# Reading a nanobody's interface with a 4,5-dioxygenase

The target is a 4,5-dioxygenase from Alphaproteobacteria, possibly one domain of the full protein. The binder is a nanobody of 125 residues, numbered sequentially along the chain rather than by an antibody scheme.

Target sequence: MDTVESSVIFGYHAHTNFDLDVRDTAVALREEIGKRFDVTLGRVWDKPVGPHLKPMFQVAFTPEQFDKVVPWLMVNHQGLSIFIHPETGDEVQDHRDNALWINEKIGIDIGGLG

Starting design: QVQLVESGGGSVQAGGSLRLSCAASGYTFSINRIGWFRQAPGKEREGVAALRTSDGTTYYADSVKGRFTVSLDNAKNTVYLQMNSLKPEDTALYYCAAYVVMKYDFDYPKGSLYWGQGTQVTVSA

Predicted structure:
């Protein structure tokens, strides 16, 4: 079995998707994540941006935070869908093939990767 | 905000050595990890070696363990890749990369991974 080394992954992104009618829930979740964990908070986008199909915010974190952040999101997503991917240096593969979804899988537009 | 400039690439016969350098500038205080990726013709880019700046912990791809060493000179903000016992399959464009962490990222929706221009390493049989 051909394998690649996961220990050289530099970091991860979690993108929380929301519809505008529940924006206040998304903003509150973003603030809770930032309060609890050592992460980088992206801005709240009120429209699709890049490959993302809904309004969203990005949270970036190091491998040391993965087993703290991801389990917390699994049980605290507030009904929102969260797209999580590594940063391996292959942007297309990371979004298309190497990703996780918490709650409902919404999908992405690979063509929106810049 | 972070700029990376690689140097030290070149051609060498199998069994030889090369030392790559990557000088980091800009907002280097925010760099959490810095290291090396490579891309051979027709292949995907792969991680080679990384260094966590907070404590100096190093990580290596299995294909280079025991042959390559990553190190950091904090005073110069320069990361090095010492490549020994080089093989033809190490032939690739080697990129320096840095992962930046800060509390808020107001400018971009994408990740904090910054790349150098790449430096070519060619290993002849």
């Amino acid at each position: 079995m051909d394998t690649v080394e996961s220990s050289v992954i530099f970091g991860y992104h979690a993108h929380t998707n929301f519809d505008l009618d529940v924006r206040d829930t998304a903003v509150a979740l973003r603030e809770e994540i930032g309060k609890r964990f050592d992460v980088t908070l992206g801005r709240v986008w009120d429209k699709p941006v890049g490959p993302h199909l809904k309004p969203m915010f990005q949270v970036a974190f190091t491998p040391e935070q993965f087993d703290k952040v991801v389990p917390w999101l699994m049980v605290n997503h507030q009904g929102l869908s969260i797209f999580i991917h590594p940063e391996t240096g292959d942007e297309v593969q990371d979004h298309r093939d190497n990703a996780l979804w918490i709650n409902e899988k919404i999908g992405i537009d690979i063509g929106g990767l810049g | 905000q972070v700029q990376l400039v690689e140097s030290g690439g070149g051609s060498v016969q199998a069994g030889g050595s090369l030392r790559l350098s990557c000088a980091a500038s800009g907002y280097t205080f925010s760099i959490n990890r810095i290291g090396w990726f490579r891309q051979a013709p027709g292949k995907e880019r792969e991680g080679v070696a990384a260094l966590r700046t907070s404590d100096g912990t190093t990580y290596y791809a299995d294909s280079v363990k025991g042959r390559f060493t990553v190190s950091l000179d904090n005073a110069k903000n320069t990361v090095y890749l010492q490549m020994n016992s080089l093989k033809p399959e190490d032939t690739a464009l080697y990129y320096c990369a840095a992962y930046v962490v800060m509390k808020y990222d107001f400018d971009y929706p994408k990740g904090s991974l910054y790349w150098g221009q790449g430096t070519q390493v060619t290993v002849s049989a």

Structures and outcomes alike are computed: each effect is a structure prediction model's score for the interface, and no experiment backs it.

In the starting model, CDR3 does much of the work. Its Tyr104 rests against target Leu41, and the backbone nearby pairs with the same residue. Tyr99 and Leu113 of the binder lie against target Phe10, while Pro109 meets target Trp45 and Val49. From CDR1 and CDR2, Arg33 and Arg52 both form salt bridges with target Glu64. Each design below changes two binder residues of the baseline, the best design so far.

## CDR3 beside target Leu41 and Arg43

Q: What happens with lysine in place of Gly35 in CDR1 and glycine in place of Asp105 in CDR3?

A: The design underperforms the baseline in silico by a wide margin, so the baseline stays. Gly35 makes slight contact with target Phe10, and Asp105 pairs backbone to backbone with target Leu41. With both substitutions the model finds no trustworthy placement, so no new contacts can be read. Lysine is much bulkier than glycine and may not fit at 35, but the pair leaves the blame unassigned.

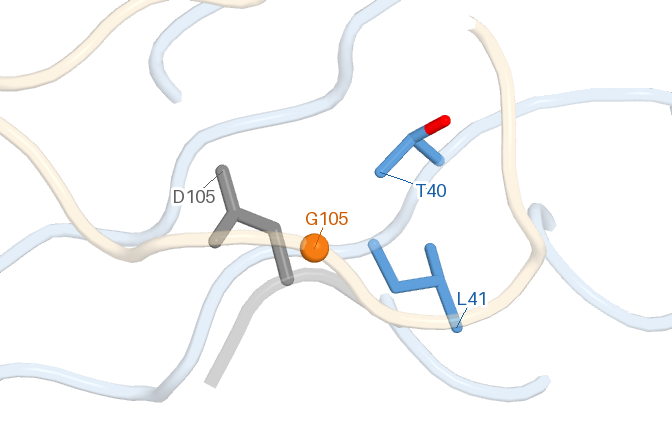
Glycine in place of Asp105, with target Thr40 and Leu41; the old side chain is gray, the new one orange and the target's residues blue. Here and below, any dashes link polar atoms that lie close in one sampled model; the text goes by what most predictions agree on, which may be fewer bonds.

Q: What do serine in place of Asp105 and aspartate in place of Phe106 do, side by side in CDR3?

A: They outperform the baseline in silico, and this design becomes the new baseline. Ser105 keeps the backbone pairing with target Leu41 and extends it to target Arg43. Phe106 had a backbone hydrogen bond to Arg43; Asp106 only grazes Arg43 and Trp45. Nearby, the binder's Tyr108 gains target His52 and Met56, while Pro109 loses Trp45. A negative charge near Arg43 may help, though no salt bridge is modelled and the two effects are not separated.

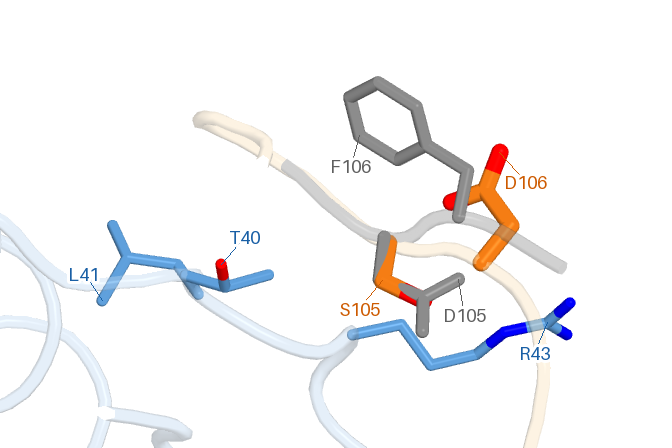
Serine in place of Asp105 and aspartate in place of Phe106, with target Thr40, Leu41 and Arg43.

Q: How does the new baseline take asparagine in place of Tyr104 and tryptophan in place of Asp106?

A: Badly: this design falls far below the baseline in silico and is dropped. Tyr104 rests against target Leu41, and Asp106 lies lightly by target Arg43 and Trp45. The model cannot settle on a pose for the new pair. Losing the aromatic ring beside Leu41 is a possible reason, but the tryptophan could be just as responsible.

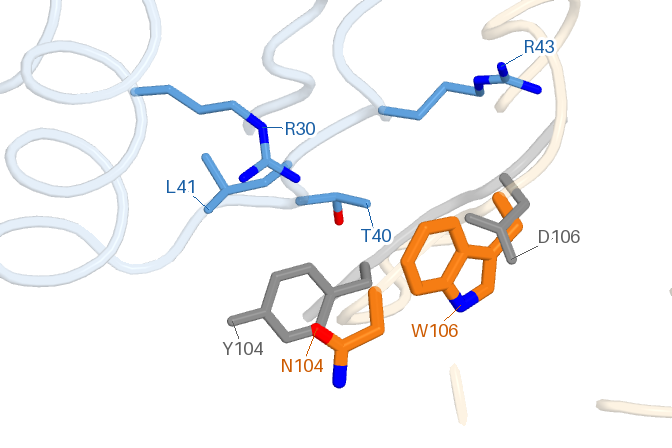
Asparagine in place of Tyr104 and tryptophan in place of Asp106, with target Arg30, Thr40, Leu41 and Arg43.

## CDR3 between target Phe10 and His95

Q: What follows from leucine in place of Tyr99 and glutamate in place of Pro109, both in CDR3?

A: The design outperforms the baseline in silico and replaces it. Tyr99 touches target Phe10, Gly11, Phe61 and Thr62, and its side chain hydrogen-bonds to the backbone of Tyr12 and Phe61; Leu99 keeps only Phe10. Pro109 has no lasting contact, whereas Glu109 makes backbone hydrogen bonds to target His13 and Gln58, and its side chain bonds to His52 and His95. In the framework, Arg45 also gains a hydrogen bond to the backbone of target Gly89. A carboxylate suits histidine partners, which may outweigh the like charge of nearby target Glu91. Still, the gain belongs to the pair.

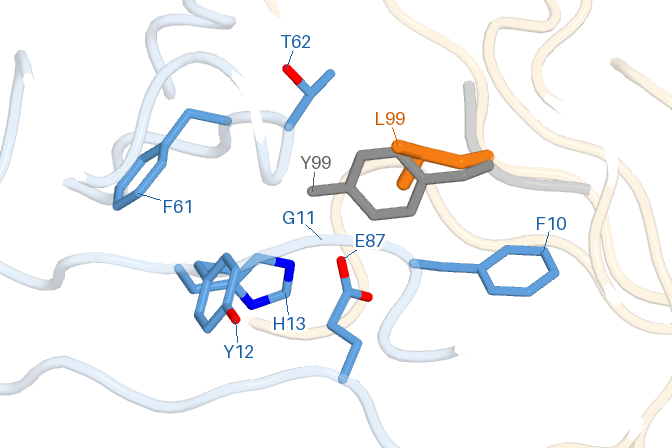
Leucine in place of Tyr99, with target Phe10, Gly11, Tyr12, His13, Phe61, Thr62 and Glu87.

## CDR1 beside target Glu64

Q: Can CDR1 take histidine in place of Asn32 and threonine in place of Arg33?

A: Not in this model: the design underperforms by a wide margin, and the baseline holds. His32 keeps Asn32's contact with target Thr62 and adds a side-chain hydrogen bond to target Glu64. Arg33, however, had a salt bridge with Glu64 and contact with Phe10 and Pro63; Thr33 retains only Phe10. Losing the positive charge opposite Glu64 is the likeliest reason, though the histidine is not tested alone.

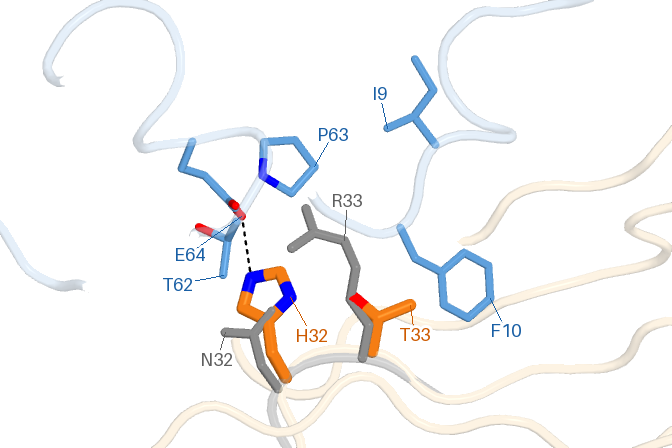
Histidine in place of Asn32 and threonine in place of Arg33, with target Ile9, Phe10, Thr62, Pro63 and Glu64.

## CDR3 from target Arg43 to the Trp45 patch

Q: What if leucine replaces Ala98 and isoleucine replaces Asp106, both in CDR3?

A: The predicted result is far worse than the baseline, which is retained. Ala98 makes only slight contact with target Phe10, and Asp106 sits near target Arg43 and Trp45. The changed design has no dependable pose. Isoleucine offers Arg43 no negative charge, which may matter, but the larger side chain at 98 is an equally open explanation.

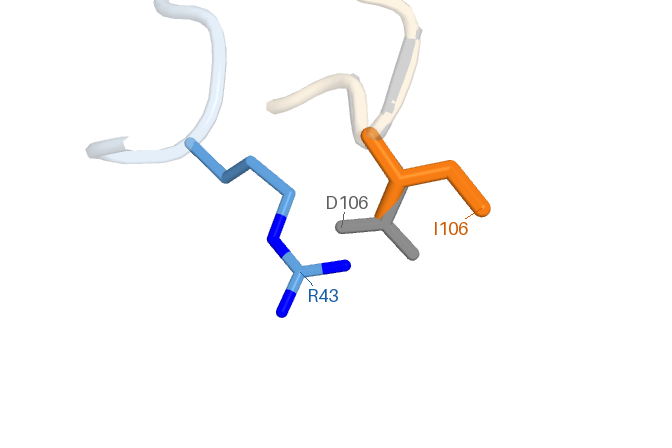
Isoleucine in place of Asp106, with target Arg43.

Q: Do methionine in place of Tyr104 and phenylalanine in place of Tyr108 preserve this part of CDR3?

A: The contacts largely survive, yet the design scores far below the baseline in silico and is set aside. Met104 still rests against target Leu41. Phe108 keeps Tyr108's contacts with target Trp45, Val49 and Gly50, and adds Pro51 and Met56. Farther off, the binder's Phe37 loses target Thr88 and Gly89. That loosening may contribute, but the contacts do not explain so large a drop.

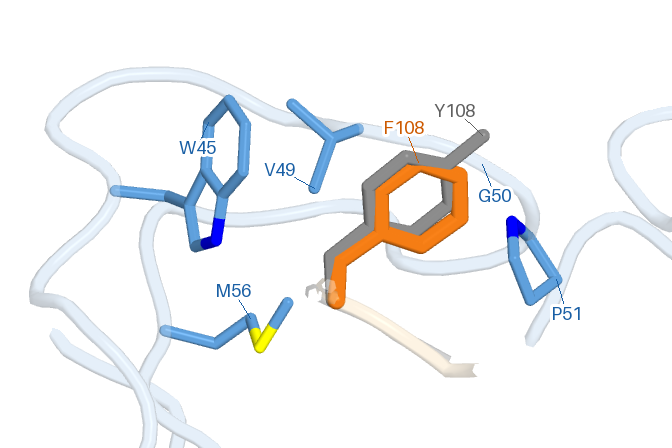
Phenylalanine in place of Tyr108, with target Trp45, Val49, Gly50, Pro51 and Met56.

## Small and greasy positions around target Phe10

Q: What becomes of two glycines when asparagine replaces Gly35 in CDR1 and lysine replaces Gly111 in CDR3?

A: The design falls well short of the baseline in silico, so nothing is carried forward. Gly35 lightly meets target Phe10, and Gly111 lightly meets target His13 and Gln58. No reliable pose emerges after the change. Both substitutions put bulk where there was none, and crowding at either site could be the cause.

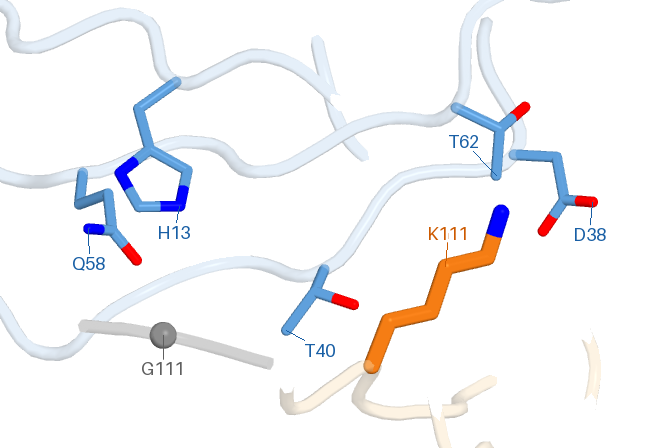
Lysine in place of Gly111, laid onto the earlier design's pose, with target His13, Asp38, Thr40, Gln58 and Thr62.

Q: What is the effect of valine in place of Ile34 in CDR1 and glutamate in place of Leu113 in CDR3?

A: Another wide shortfall in silico leaves the baseline unchanged. Ile34 has only slight contact with target Phe10, while the binder's Leu113 lies against target Phe10 and Glu87. The model offers no convincing pose for the pair. Glu113 would bring a negative charge toward Glu87, a plausible source of repulsion, although the valine is not ruled out.

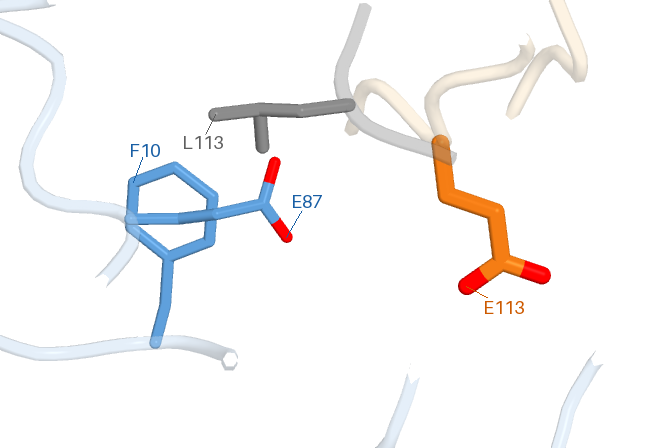
Glutamate in place of the binder's Leu113, with target Phe10 and Glu87.

## CDR2, and CDR3 at target Phe10

Q: Within CDR2, what do tyrosine in place of Arg52 and arginine in place of Tyr59 do?

A: They leave the design far behind the baseline in silico, and it is not kept. Tyr52 still touches target Glu64 but lacks Arg52's salt bridge. Arg59 only skims target Ser7, which Tyr59 had contacted more fully. Small gains elsewhere, including the binder's Leu99 against target Thr62, do not compensate. The missing charge pair at Glu64 is a reasonable suspect, with the change at 59 a second one.

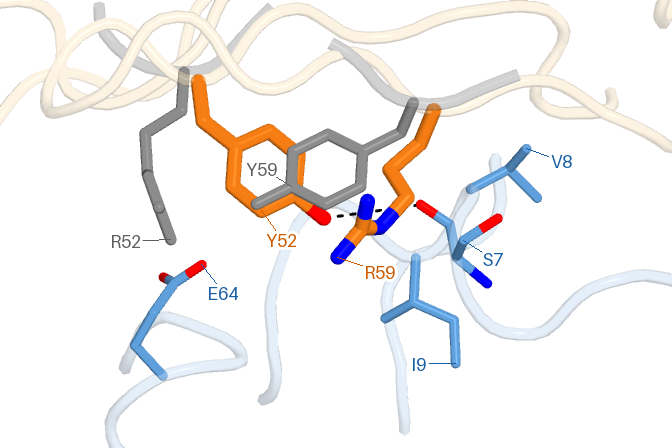
Tyrosine in place of Arg52 and arginine in place of Tyr59, with target Ser7, Val8, Ile9 and Glu64.

Q: How does the baseline respond to tyrosine in place of Ile34 in CDR1 and phenylalanine in place of Leu113 in CDR3?

A: It is outperformed in silico, and this design takes over as the baseline. Tyr34 makes the same slight contact with target Phe10 as Ile34 did. Phe113 keeps Leu113's contacts with target Phe10 and Glu87 and adds Gly11 and His13. The binder's Leu99 also gains target Thr62, and Met102 gains Thr40. The larger aromatic ring at 113 probably covers more of this surface, but tyrosine at 34 may share the credit.

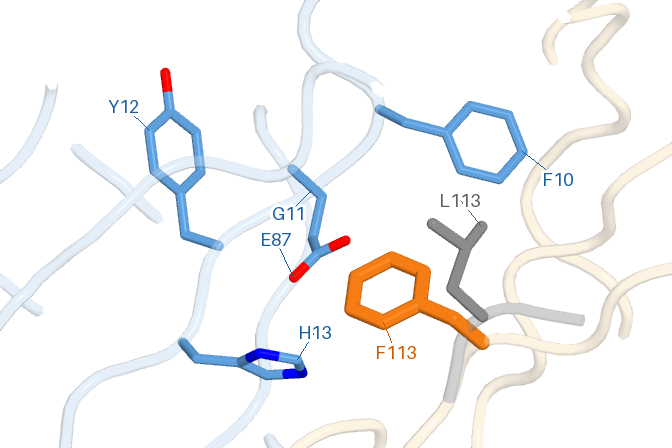
Phenylalanine in place of the binder's Leu113, with target Phe10, Gly11, Tyr12, His13 and Glu87.

Q: Now leucine takes the place of Gly35 in CDR1, and phenylalanine that of Tyr108 in CDR3. Does added greasy surface help?

A: No: the design underperforms heavily in silico, and the baseline remains. Leu35 does gain firmer contact with target Phe10, and Phe108 keeps Tyr108's contacts while adding target Met56. But the binder's Arg45 loses its contact with target Gly89 and its hydrogen bond to that backbone. Bulk at 35 may disturb the fit, though Phe108 cannot be excluded.

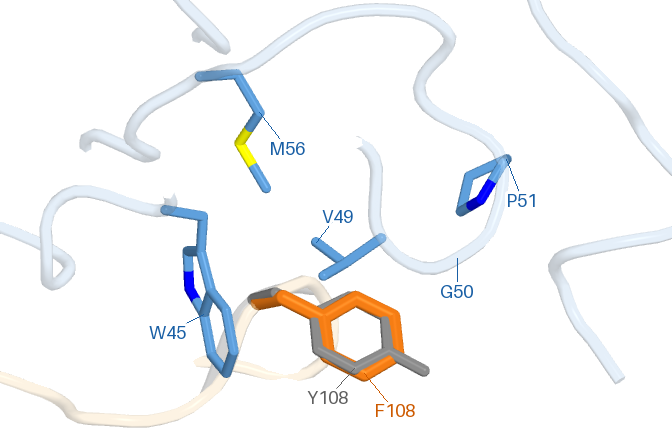
Phenylalanine in place of Tyr108, with target Trp45, Val49, Gly50, Pro51 and Met56.

Q: What happens with leucine in place of Arg52 in CDR2 and isoleucine in place of Asp107 in CDR3?

A: The design lands far below the baseline in silico and goes no further. Leu52 only brushes target Glu64, and the salt bridge is gone. Position 107 hardly changes, with slight contact to target Gln58 before and after. An uncharged side chain opposite Glu64 is the simpler explanation, but not an isolated one.

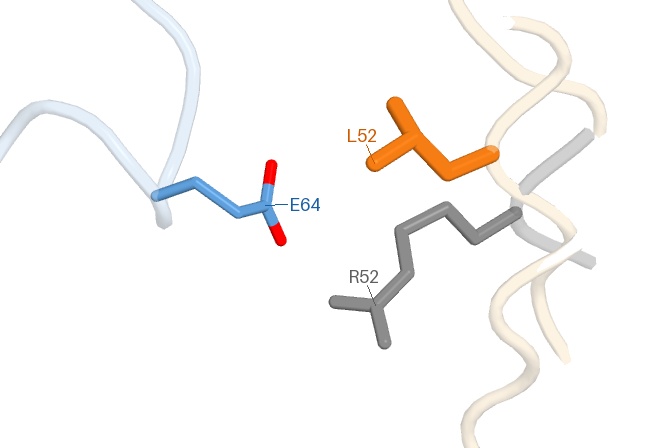
Leucine in place of Arg52, with target Glu64.

## CDR3 at target Trp45, Arg30 and His95

Q: How do serine in place of Asp107 and isoleucine in place of Tyr108 fare in CDR3?

A: They plainly underperform in silico, though not by a wide margin, and the baseline stays. Ser107 keeps the slight contact with target Gln58. Ile108 retains target Trp45 and Val49 and gains a backbone hydrogen bond to Gln58, but loses Gly50. The binder's Gly111 also loses its backbone bond to target His13. Isoleucine's smaller side chain may cover this patch less well.

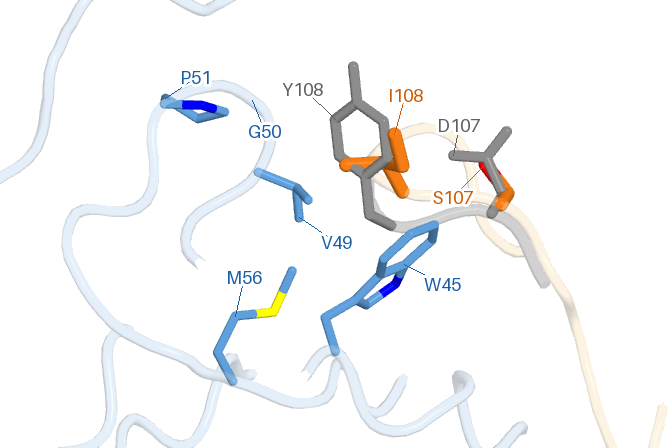
Serine in place of Asp107 and isoleucine in place of Tyr108, with target Trp45, Val49, Gly50, Pro51 and Met56.

Q: Does CDR3 accept lysine in place of Tyr104 and leucine in place of Asp106?

A: The prediction is strongly unfavorable, and the baseline is unchanged. Tyr104's contact with target Leu41 and Asp106's light touch on target Arg43 and Trp45 have no readable successors, because the pose is unreliable. Lysine brings a charge but no ring to Leu41, one possible reason among the two changes.

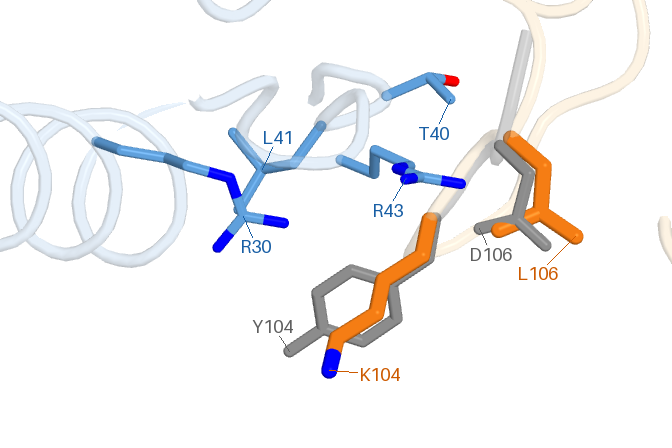
Lysine in place of Tyr104 and leucine in place of Asp106, with target Arg30, Thr40, Leu41 and Arg43.

Q: What about aspartate in place of Tyr104 and arginine in place of Glu109, again in CDR3?

A: This design trails the baseline by a wide margin in silico and is discarded. Asp104 forms a salt bridge with target Arg30 and pairs through its backbone with Leu41, but Tyr104's side-chain contact there is lost. Arg109 keeps a backbone hydrogen bond to target His13, yet loses the one to Gln58 and the side-chain bonds to His52 and His95. Those losses may outweigh the new salt bridge.

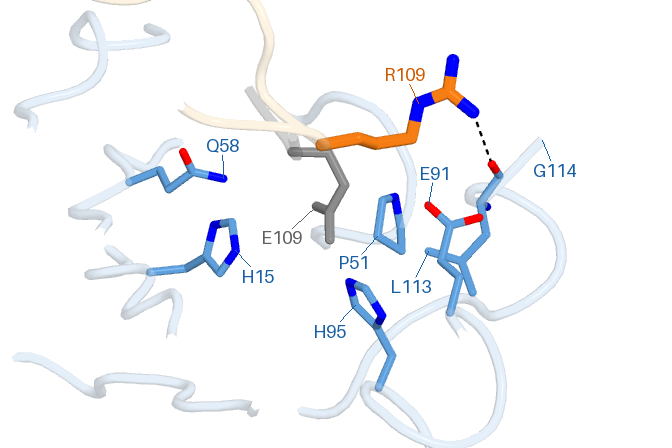
Arginine in place of Glu109, with target His15, Pro51, Gln58, Glu91, His95, Leu113 and Gly114.

Q: Near target Phe10, what do serine in place of Leu99 and leucine in place of Phe113 do?

A: They underperform the baseline by a wide margin in silico, so it stands. Ser99 keeps target Phe10 but loses Thr62. Leu113 keeps Phe10 and Glu87 but gives up Gly11 and His13. Backbone hydrogen bonds from the binder's Glu109 to target Gln58 and from Gly111 to target His13 also disappear. Less greasy surface against Phe10 and its neighbors is a fair inference for the pair.

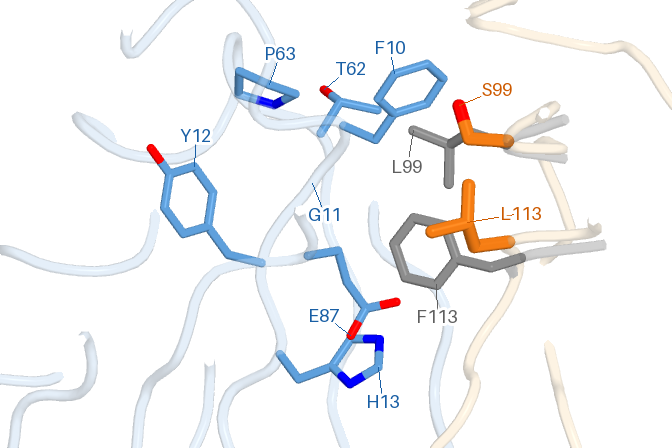
Serine in place of Leu99 and leucine in place of Phe113, with target Phe10, Gly11, Tyr12, His13, Thr62, Pro63 and Glu87.

Q: And leucine in place of Tyr108 together with arginine in place of Glu109?

A: The design underperforms in silico, plainly rather than drastically, and the baseline is kept. Leu108 holds target Val49 and gains Met56 and a backbone hydrogen bond to Gln58, but loses Trp45 and Gly50. Arg109 has only faint contact with target Glu91 and Gly114, and all of Glu109's hydrogen bonds vanish. Opposite charge near Glu91 evidently does not make up for them in the model.

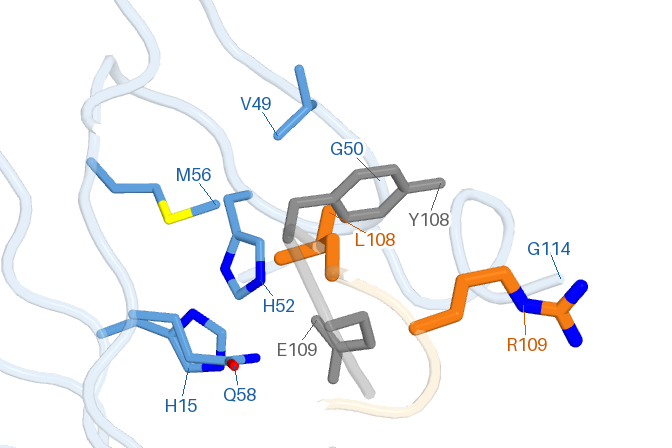
Leucine in place of Tyr108 and arginine in place of Glu109, with target His15, Val49, Gly50, His52, Met56, Gln58 and Gly114.

## The best design

The overall best is the design with Tyr34 and Phe113, which also carries Ser105, Asp106, Leu99 and Glu109 from earlier steps. It outperforms the starting design by a wide margin in silico.

Final design: QVQLVESGGGSVQAGGSLRLSCAASGYTFSINRYGWFRQAPGKEREGVAALRTSDGTTYYADSVKGRFTVSLDNAKNTVYLQMNSLKPEDTALYYCAALVVMKYSDDYEKGSFYWGQGTQVTVSA

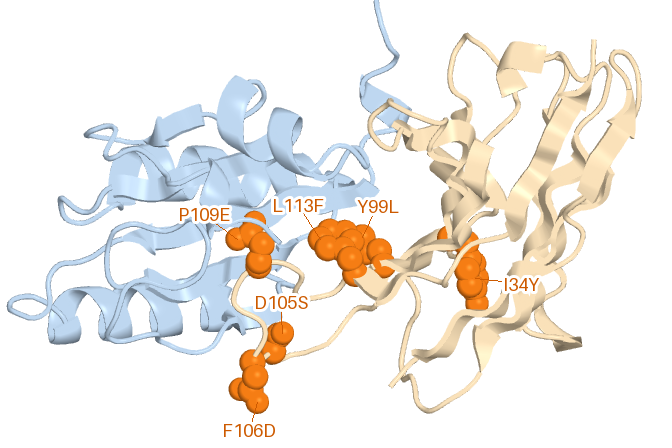
The whole final complex, with the target pale blue, the binder pale orange and the side chains that differ from the start shown as orange spheres.

## What this target wants from a binder

The predictions favor positive charge opposite target Glu64. Arg33 and Arg52 supply it, and every design that replaces either one falls far behind. Around target Phe10, they favor greasy side chains: leucine at 99 and phenylalanine at 113, with negative charge at 113 best avoided near target Glu87.

Beside target Leu41, tyrosine at 104 is the safe choice, since asparagine, methionine, lysine and aspartate all appear in much weaker designs. At 105 and 106, serine and aspartate work as a pair, and tryptophan, isoleucine and leucine at 106 all accompany large losses. Tyrosine at 108 suits the patch around target Trp45; phenylalanine, isoleucine and leucine do no better there, and contacts alone do not fully show why. Glutamate at 109 fits target His52 and His95, while arginine forfeits those hydrogen bonds.

Gly35 is best left small, as lysine, asparagine and leucine all coincide with steep drops, and the single test at Gly111 points the same way. Because every design changes two residues at once, these are preferences of the model, not verdicts on single residues.